# Nanobody mutations at the interface with a YdhR family protein

Target, a bacterial YdhR family protein: MRAILVLWNLSSGSNATFEQLRDYLRNESIARFSAMPGLRQKTWISNPETGLWGAMYLFETAEQARELASHICTGRVAQLTGLVPATIEQFDVEAVTEGQHAGTGLLTIGLAR

Starting nanobody, numbered sequentially rather than by an antibody scheme: QLQLVETGGGLVKPGGSLRLSCVVSGFNIRHFWMAWVRQAPGKELEWVSSIVIILSSTYYEDSVKGRFTISTDNAKNTLYLQMSSLKPEDTAVYYCARTRVLGGPSDFKIQHWGQGTQVTVSS

Computed backbone of the complex, before any changes:
Amino acid sequence: MRAILVLWNLSSGSNATFEQLRDYLRNESIARFSAMPGLRQKTWISNPETGLWGAMYLFETAEQARELASHICTGRVAQLTGLVPATIEQFDVEAVTEGQHAGTGLLTIGLAR
Amino acid sequence: QLQLVETGGGLVKPGGSLRLSCVVSGFNIRHFWMAWVRQAPGKELEWVSSIVIILSSTYYEDSVKGRFTISTDNAKNTLYLQMSSLKPEDTAVYYCARTRVLGGPSDFKIQHWGQGTQVTVSS
């Protein structure tokens, strides 16, 4: 199992807004990645105070993670922001656990906001 | 305050070499798709080459593959185009550009570009 972290830094010279990225997330991205073969989980993350937008992906195979990485610079976030990612990093997954709130819907498919 | 300044153009005989430089200020080139484009007299703007620094990926128009090399010096925020085996068909004004990708390395909109540098390949 392979993880990939992708972060975009909007402070690098993008006119794109977090609201535009949330619109893409809401209207297209969740459905697209929910249907993606080999993707076990995607967590979208942001820090508007530092200008960061991104996601952590959890793939079944390193090949699937490499395939995502090879296309990320031409994807919809690149198109919307006019940027390339500030961070593209891959990791082997050592372990996964759920905390004491497992089964309460903590990891809910869809918007957290 | 964004500036892209191309230099290194000139007159060269067929088969010759030139190195174009583009010094960038006002943004960091590693955060963008960067490209060389050219315009020959009476012709439309033509994509030549692109680079994505974070992936170490370079892309070339078919007619320049094997003759041109795009590169960067990230410490100097500078983009280069090394041109060799130059042909009369390479005669153009060359522009350094920051681009917004639409679907691929040759499918983009220019966000910012310089004033260009003239390359003339003639006997």
């Amino acid at each position: 199992m392979r993880a990939i972290l992708v972060l975009w830094n909007l402070s690098s010279g993008s006119n794109a807004t977090f609201e535009q990225l949330r619109d893409y997330l809401r209207n297209e991205s969740i459905a697209r990645f929910s249907a993606m073969p080999g993707l076990r989980q995607k967590t979208w993350i942001s820090n508007p105070e530092t200008g960061l937008w991104g996601a952590m992906y959890l793939f079944e195979t390193a090949e699937q993670a490499r395939e995502l990485a090879s296309h990320i610079c031409t994807g919809r976030v690149a198109q919307l922001t006019g940027l390339v990612p500030a961070t593209i990093e891959q990791f082997d997954v050592e372990a996964v656990t759920e905390g004491q709130h497992a089964g309460t819907g903590l990891l809910t498919i869809g918007l957290a906001r | 305050q964004l500036q892209l300044v191309e230099t290194g153009g000139g007159l060269v005989k067929p088969g010759g070499s030139l190195r174009l430089s583009c010094v960038v200020s006002g943004f960091n080139i590693r955060h963008f798709w960067m490209a060389w484009v050219r315009q020959a007299p009476g012709k439309e703007l033509e994509w030549v080459s692109s680079i994505v620094i974070i992936l170490s990926s370079t892309y070339y128009e078919d007619s320049v593959k094997g003759r041109f090399t795009i590169s960067t010096d990230n410490a100097k925020n500078t983009l280069y185009l090394q041109m060799s085996s130059l042909k009369p068909e390479d005669t153009a004004v060359y522009y350094c550009a920051r681009t917004r990708v639409l679907g691929g390395p040759s499918d983009f909109k220019i966000q910012h570009w310089g004033q260009g540098t003239q390359v003339t390949v003639s006997s």

All structures and binding effects described here were predicted by computation, and none was measured.

## The CDR loops around target Ser12, Cys73 and Val84

The first candidate combined p.Phe32His, p.Arg98Tyr and p.Arg100Lys, and its predicted affinity was far lower than that of the starting nanobody, which remained the baseline. In CDR1, Phe32 had rested against target Ser12, Gly13 and Leu83. In CDR3, Arg98 had hydrogen-bonded to the backbone of target Gly13, and Arg100 had lain against target Gly82. The mutant could not be placed reliably, and no single mutation could be blamed.

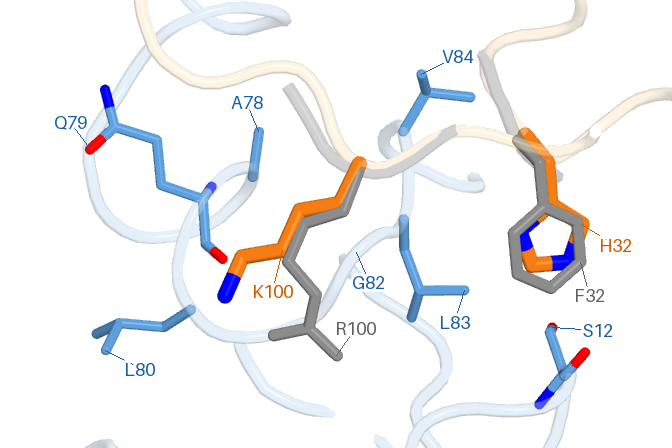
Mutations p.Phe32His and p.Arg100Lys overlaid on the baseline pose near target Ser12, Gly82 and Leu83, with old side chains in gray, new ones in orange and target residues in blue. In every panel, a dashed line is a polar contact in that particular model; the discussion ignores those that don't recur across predictions.

On its own, p.Val52Ile in CDR2 made the modelled interface deteriorate sharply. Val52 had sat against target Cys73 and Val84, whereas the mutant had no dependable binding position. Isoleucine is only one methylene larger, which suggested little spare room in this design.

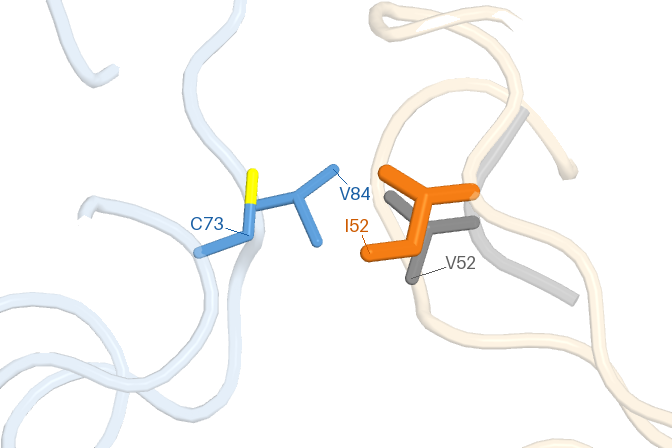
Mutation p.Val52Ile beside target Cys73 and Val84.

The candidate carrying p.Phe32Leu, p.Leu55Asp and p.Gly103Tyr was expected to be a much weaker binder, and its placement was uncertain. It removed the aromatic ring next to target Leu83, put a charge where Leu55 had met target Cys73, and added bulk where Gly103 had grazed target Thr74 and Gln79. Any of these could have contributed.

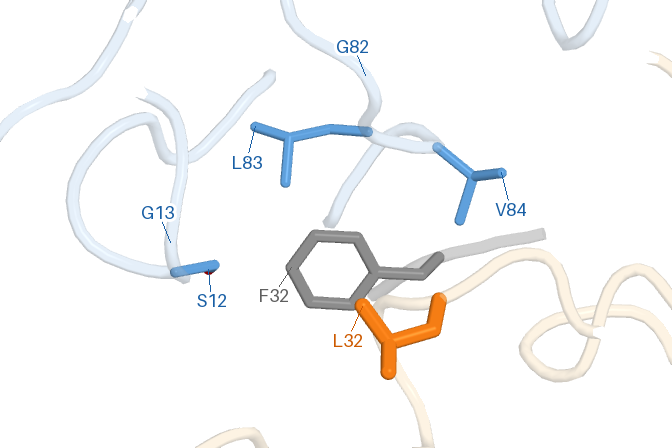
Mutation p.Phe32Leu overlaid on the baseline pose near target Ser12, Gly13 and Leu83.

With p.Gln111Asp in CDR3, predicted affinity was essentially unchanged, and the mutation was not kept. Gln111 had only brushed target Gly82, and the shorter, acidic aspartate made no lasting contact, as might be expected at a peripheral position. Binder Val101 also lost its contacts with target Ala78 and Gln79, without evident cost.

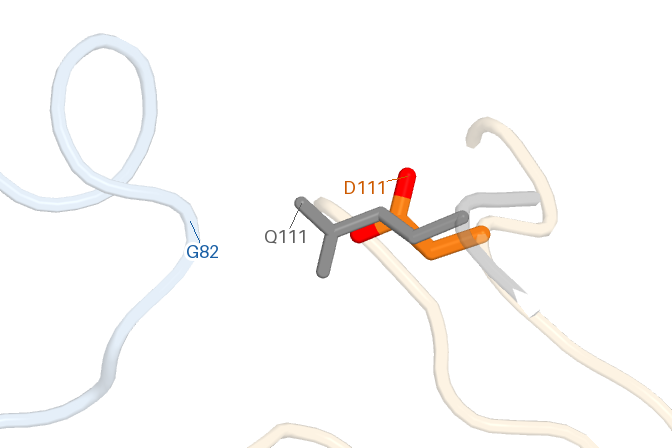
Mutation p.Gln111Asp near target Gly82.

Predicted affinity was far lower after p.Phe32Trp, p.Val52Leu and p.Gly103Tyr, and no trustworthy complex emerged. Each mutation enlarged a side chain, including those facing target Leu83 and Val84. Crowding was a plausible cause, although the individual effects could not be separated.

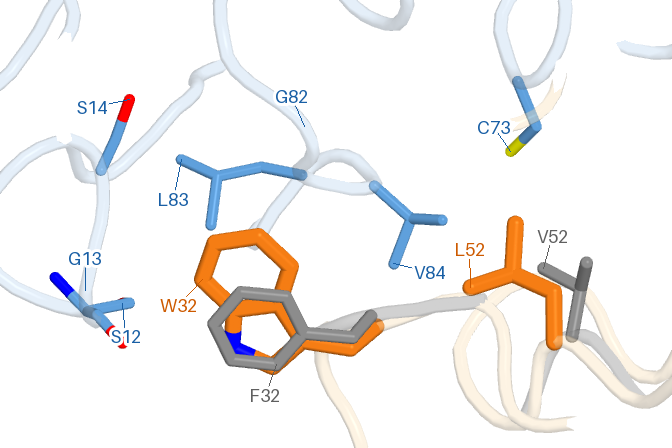
Mutations p.Phe32Trp and p.Val52Leu overlaid on the baseline pose near target Ser12, Gly13, Cys73, Leu83 and Val84.

Together, p.His31Asn, p.Ser56Asn and p.Asp107Gly caused a large deterioration of the modelled interface. His31 in CDR1 had touched and hydrogen-bonded to target Ser12 while its backbone bonded to that of target Val84. Binder Ser56 and Asp107 had made no persistent target contact. An effect on loop shape was possible, but without a reliable mutant complex the contacts did not explain the loss.

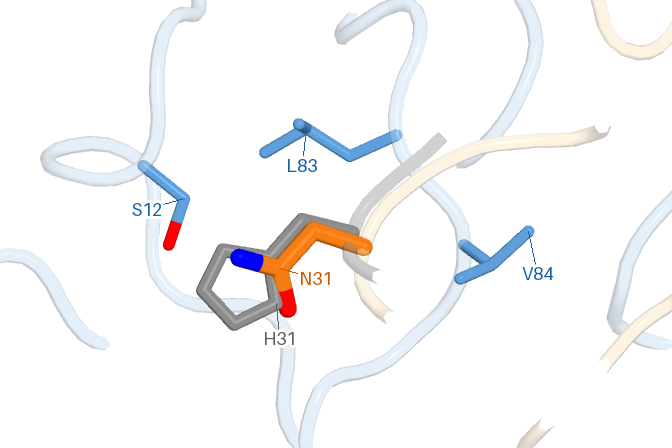
Mutation p.His31Asn beside target Ser12, Leu83 and Val84.

## CDR3 and the target helix around Gln79

Mutation p.Leu102Gln gave a higher predicted affinity, and this candidate became the baseline. Both leucine and glutamine hydrogen-bonded to target Gln79 through their backbone, so that bond did not account for the gain. A polar side chain may have suited a position where leucine had found no steady hydrophobic partner on the target.

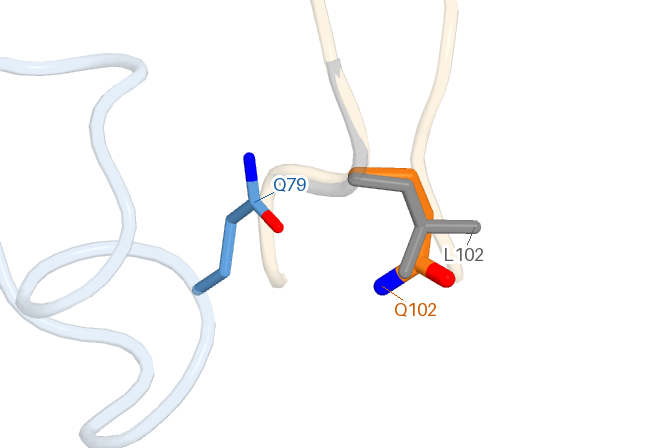
Mutation p.Leu102Gln beside target Gln79.

Adding p.His31Asn, p.Arg100Lys and p.Val101Pro to this baseline produced what was expected to be a weaker binder. Asn31 reproduced the histidine's contacts with target Ser12 and Val84. Arg100 had by now been hydrogen-bonding to the backbones of target Gln79 and Leu80; lysine, with fewer donor groups, kept only the Gln79 bond and lay against target Gln79 and Gly82. Pro101 retained the valine's contacts with target Thr74 and Ala78 but lost the one with Gln79.

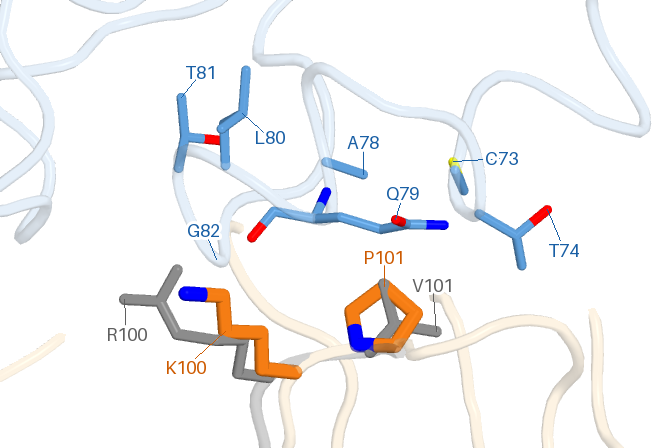
Mutations p.Arg100Lys and p.Val101Pro near target Thr74, Ala78, Gln79, Leu80 and Gly82.

When p.Val101Pro was made alone, the modelled interface deteriorated. Proline again reached target Thr74 and Ala78 but not Gln79. Its ring restricts the backbone and may have kept this version of CDR3 from settling fully against the helix.

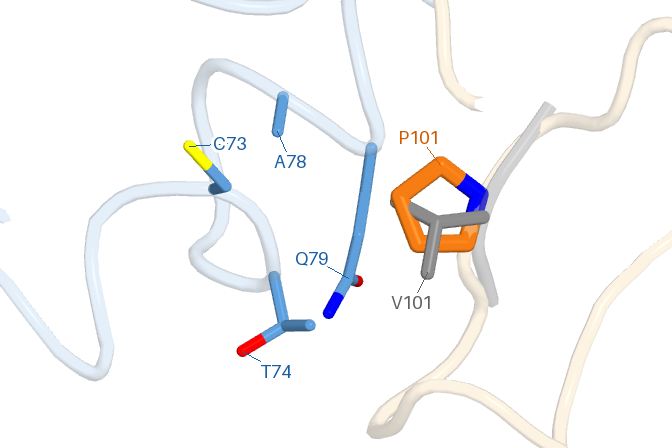
Mutation p.Val101Pro beside target Thr74, Ala78 and Gln79.

The combination of p.His31Asn, p.Val101Pro and p.Pro105Gly was expected to be a stronger binder, and all three mutations entered the baseline. Asn31 preserved the contacts with target Ser12 and Val84, while Pro101 now met target Gln79 as well as Thr74 and Ala78. Gly105 lightly touched target Thr74, where proline had made no regular contact, and binder Gln102 lost its backbone bond to target Gln79. Flexibility at position 105 may have let the loop accommodate Pro101, but p.Pro105Gly was never tested alone.

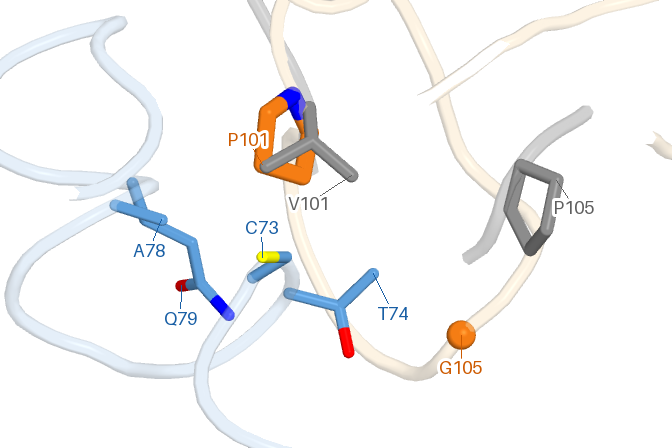
Mutations p.Val101Pro and p.Pro105Gly near target Thr74, Ala78 and Gln79.

With p.Leu55Val, p.Thr99Leu and p.Arg100Lys, the modelled interface improved, and the candidate became the next baseline. The smaller Val55 kept the hydrophobic contact with target Cys73, and Leu99 grazed target Gly82, where threonine had made no stable contact. Lys100 stayed against target Gly82 but lacked the arginine's bonds to the backbones of target Gln79 and Leu80. Those bonds thus appeared dispensable here, although the contacts did not reveal the source of the gain.

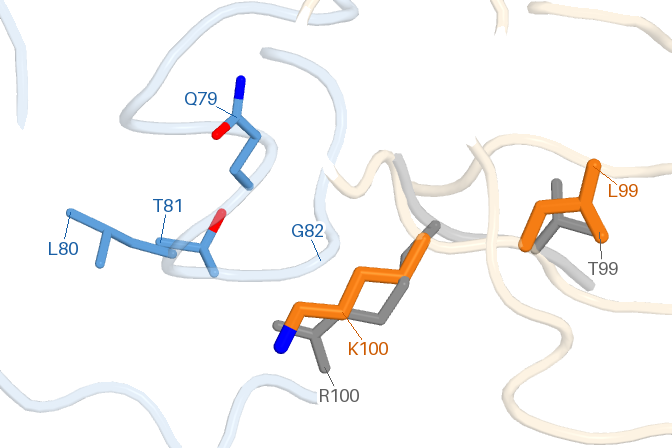
Mutations p.Arg100Lys and p.Thr99Leu near target Gln79, Leu80 and Gly82.

## CDR1, CDR2 and the target loop from Gly82 to Val84

Mutations p.Asn31Val, p.Phe32Ile and p.Gly103Asn left predicted affinity far lower than that of the new baseline. Val31 kept the backbone bond to target Val84 and reached target Ala86 but, having no polar side chain, lost the bond to target Ser12. Phe32 had been seated against target Gly13, Gly82 and Leu83, whereas isoleucine only skimmed target Gly82 to Val84. Asn103 made no lasting contact.

Elsewhere, binder Trp33, Lys100 and Pro101 lost contact with target Val84, Gly82 and Thr74, respectively. Binder Phe27 came against target Ser12 and Gly13, and Arg98 bonded to the backbone of target Gly82, but these gains apparently did not compensate.

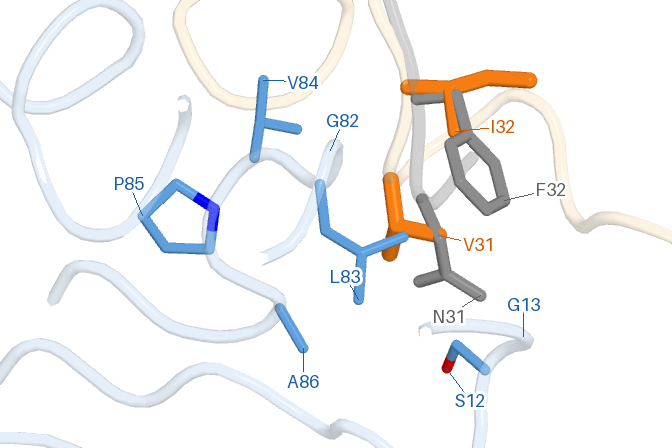
Mutations p.Asn31Val and p.Phe32Ile near target Ser12, Gly13 and Gly82 to Ala86.

The candidate with p.Arg30Phe, p.Leu99Ile and p.Gly103Lys was expected to bind about as well as the baseline and was not adopted. Position 30 stayed in marginal contact with target Val84, Ile99 lost the faint contact with target Gly82, and Lys103 brushed only target Gln79. These edge positions seemed tolerant. Binder Ile54 gained contacts with target Ala86 and Thr87, and Lys100 bonded to the backbone of target Gln79, with no net predicted benefit.

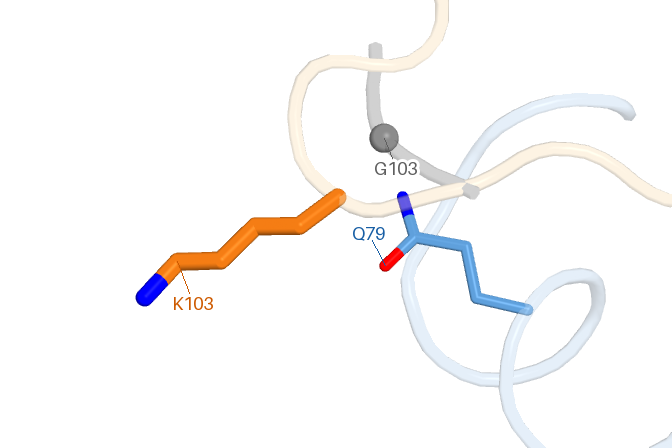
Mutation p.Gly103Lys near target Gln79.

After p.Val52Phe, p.Arg98Glu and p.Gln102Tyr, the modelled interface deteriorated severely, leaving no credible binding arrangement. A large ring had replaced the valine against target Val84, the charge near target Gly13 had been reversed, and an aromatic residue had been introduced near target Gln79. Crowding at position 52 was one possible explanation.

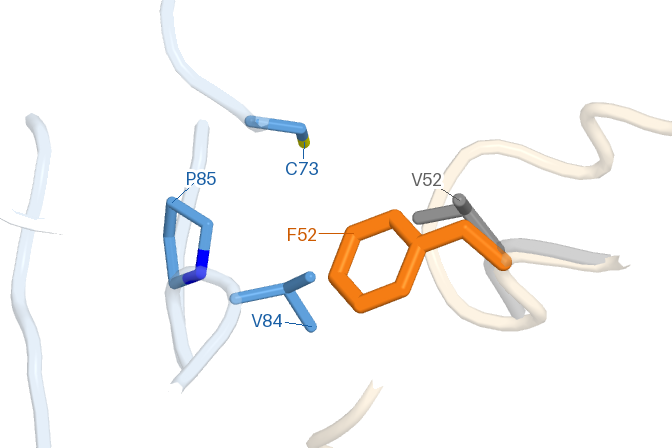
Mutation p.Val52Phe overlaid on the baseline pose near target Cys73, Val84 and Pro85.

For p.Phe32Leu, p.Val52Ile and p.Gly103Asn, predicted affinity was lower. Leu32 made only glancing contact with target Gly82 to Val84, as did Asn103 with target Gln79. Ile52 touched target Cys73 as well as Val84, so isoleucine could be accommodated in this background. However, binder Trp33 lost its hydrogen bond to target Cys73 and its contacts with both of those residues, perhaps displaced by the larger side chain. Binder Phe27 gained contacts with target Ser12 and Gly13, and Arg98 bonded to the target Gly13 backbone, without offsetting the loss.

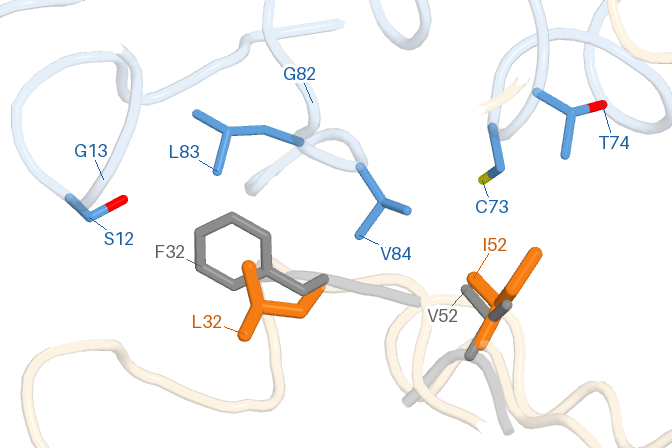
Mutations p.Phe32Leu and p.Val52Ile near target Gly13, Cys73 and Gly82 to Val84.

The single mutant p.Phe32Arg was expected to be a far weaker binder and could not be positioned with confidence. A flexible, charged side chain had replaced the flat ring lying against target Gly13, Gly82 and Leu83. Glycines leave the backbone exposed for such a ring to rest on. Together with the losses in candidates carrying histidine, leucine, tryptophan or isoleucine here, this suggested a preference for both the shape and the nonpolar character of phenylalanine.

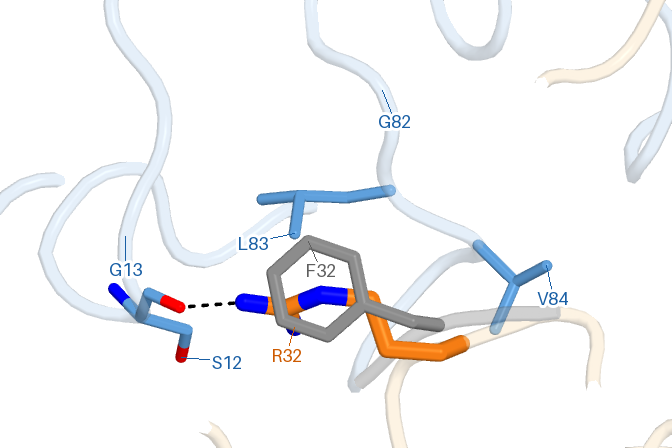
Mutation p.Phe32Arg beside target Gly13, Gly82 and Leu83.

## The surface around target Cys73 and Thr74

Combining p.Trp33Val, p.Val52Met and p.Pro101Asn gave a much lower predicted affinity and no well-defined complex. Trp33 in CDR1 had spanned target Cys73, Thr74 and Val84 and hydrogen-bonded to the Cys73 backbone. Valine offers neither that broad surface nor a side-chain donor. The other mutations altered nonpolar residues facing target Val84 and the helix, so the cause was not isolated.

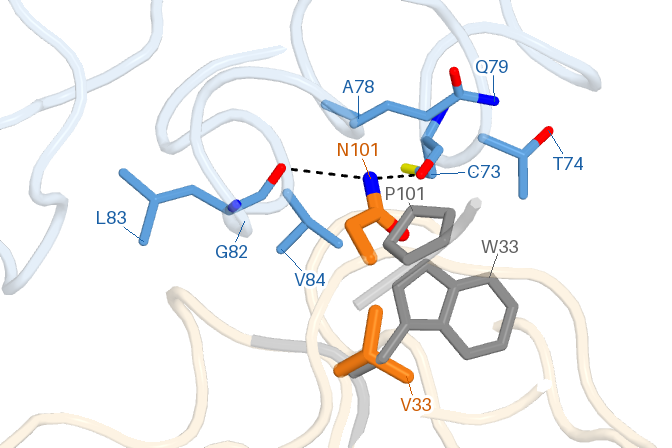
Mutations p.Pro101Asn and p.Trp33Val near target Cys73, Thr74, Ala78, Gln79 and Val84.

With p.Trp33Met, p.Val52Leu and p.Gly103Tyr, the modelled interface deteriorated greatly, and the binding position was unresolved. Methionine is hydrophobic but cannot supply the indole's hydrogen bond to target Cys73. Both accompanying mutations had appeared in earlier candidates with large predicted losses, so the removal of Trp33 could not take all the blame.

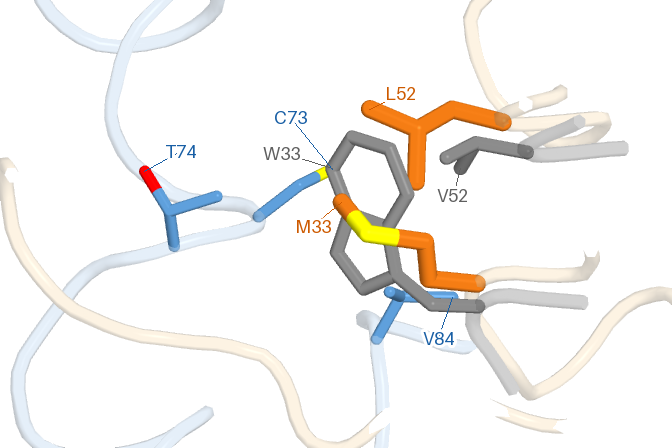
Mutations p.Trp33Met and p.Val52Leu near target Cys73, Thr74 and Val84.

## The whole interface

The best design carried p.His31Asn, p.Leu55Val, p.Thr99Leu, p.Arg100Lys, p.Val101Pro, p.Leu102Gln and p.Pro105Gly. Its predicted affinity was far higher than that of the starting nanobody, and its interface was modelled with confidence.

Final sequence: QLQLVETGGGLVKPGGSLRLSCVVSGFNIRNFWMAWVRQAPGKELEWVSSIVIIVSSTYYEDSVKGRFTISTDNAKNTLYLQMSSLKPEDTAVYYCARLKPQGGGSDFKIQHWGQGTQVTVSS

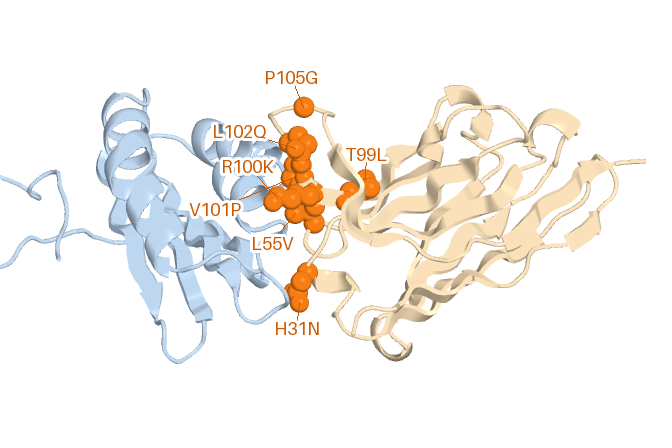
The whole final complex, with the target in pale blue, the binder in pale orange and side chains that differ from the start as orange spheres.

The predictions favored an interface built around CDR1: Phe32 against target Gly13, Gly82 and Leu83, and Trp33 across target Cys73, Thr74 and Val84, with a hydrogen bond to the Cys73 backbone. Binder position 31 suited a polar residue, asparagine or histidine, that bonded to target Ser12 while its backbone paired with target Val84. In CDR2, they favored aliphatic side chains, with a compact Val52 and Ile54 on target Val84 and valine or leucine at position 55 on target Cys73. In CDR3, the preferred combination placed Lys100 against target Gly82 and Pro101 against target Thr74, Ala78 and Gln79, accompanied by Leu99, a polar Gln102 and a flexible Gly105.

The predictions argued against replacing Phe32, enlarging Val52 or introducing Pro101 by itself. On the evidence of combined mutations only, they also disfavored removing Trp33 or placing tyrosine at binder position 103.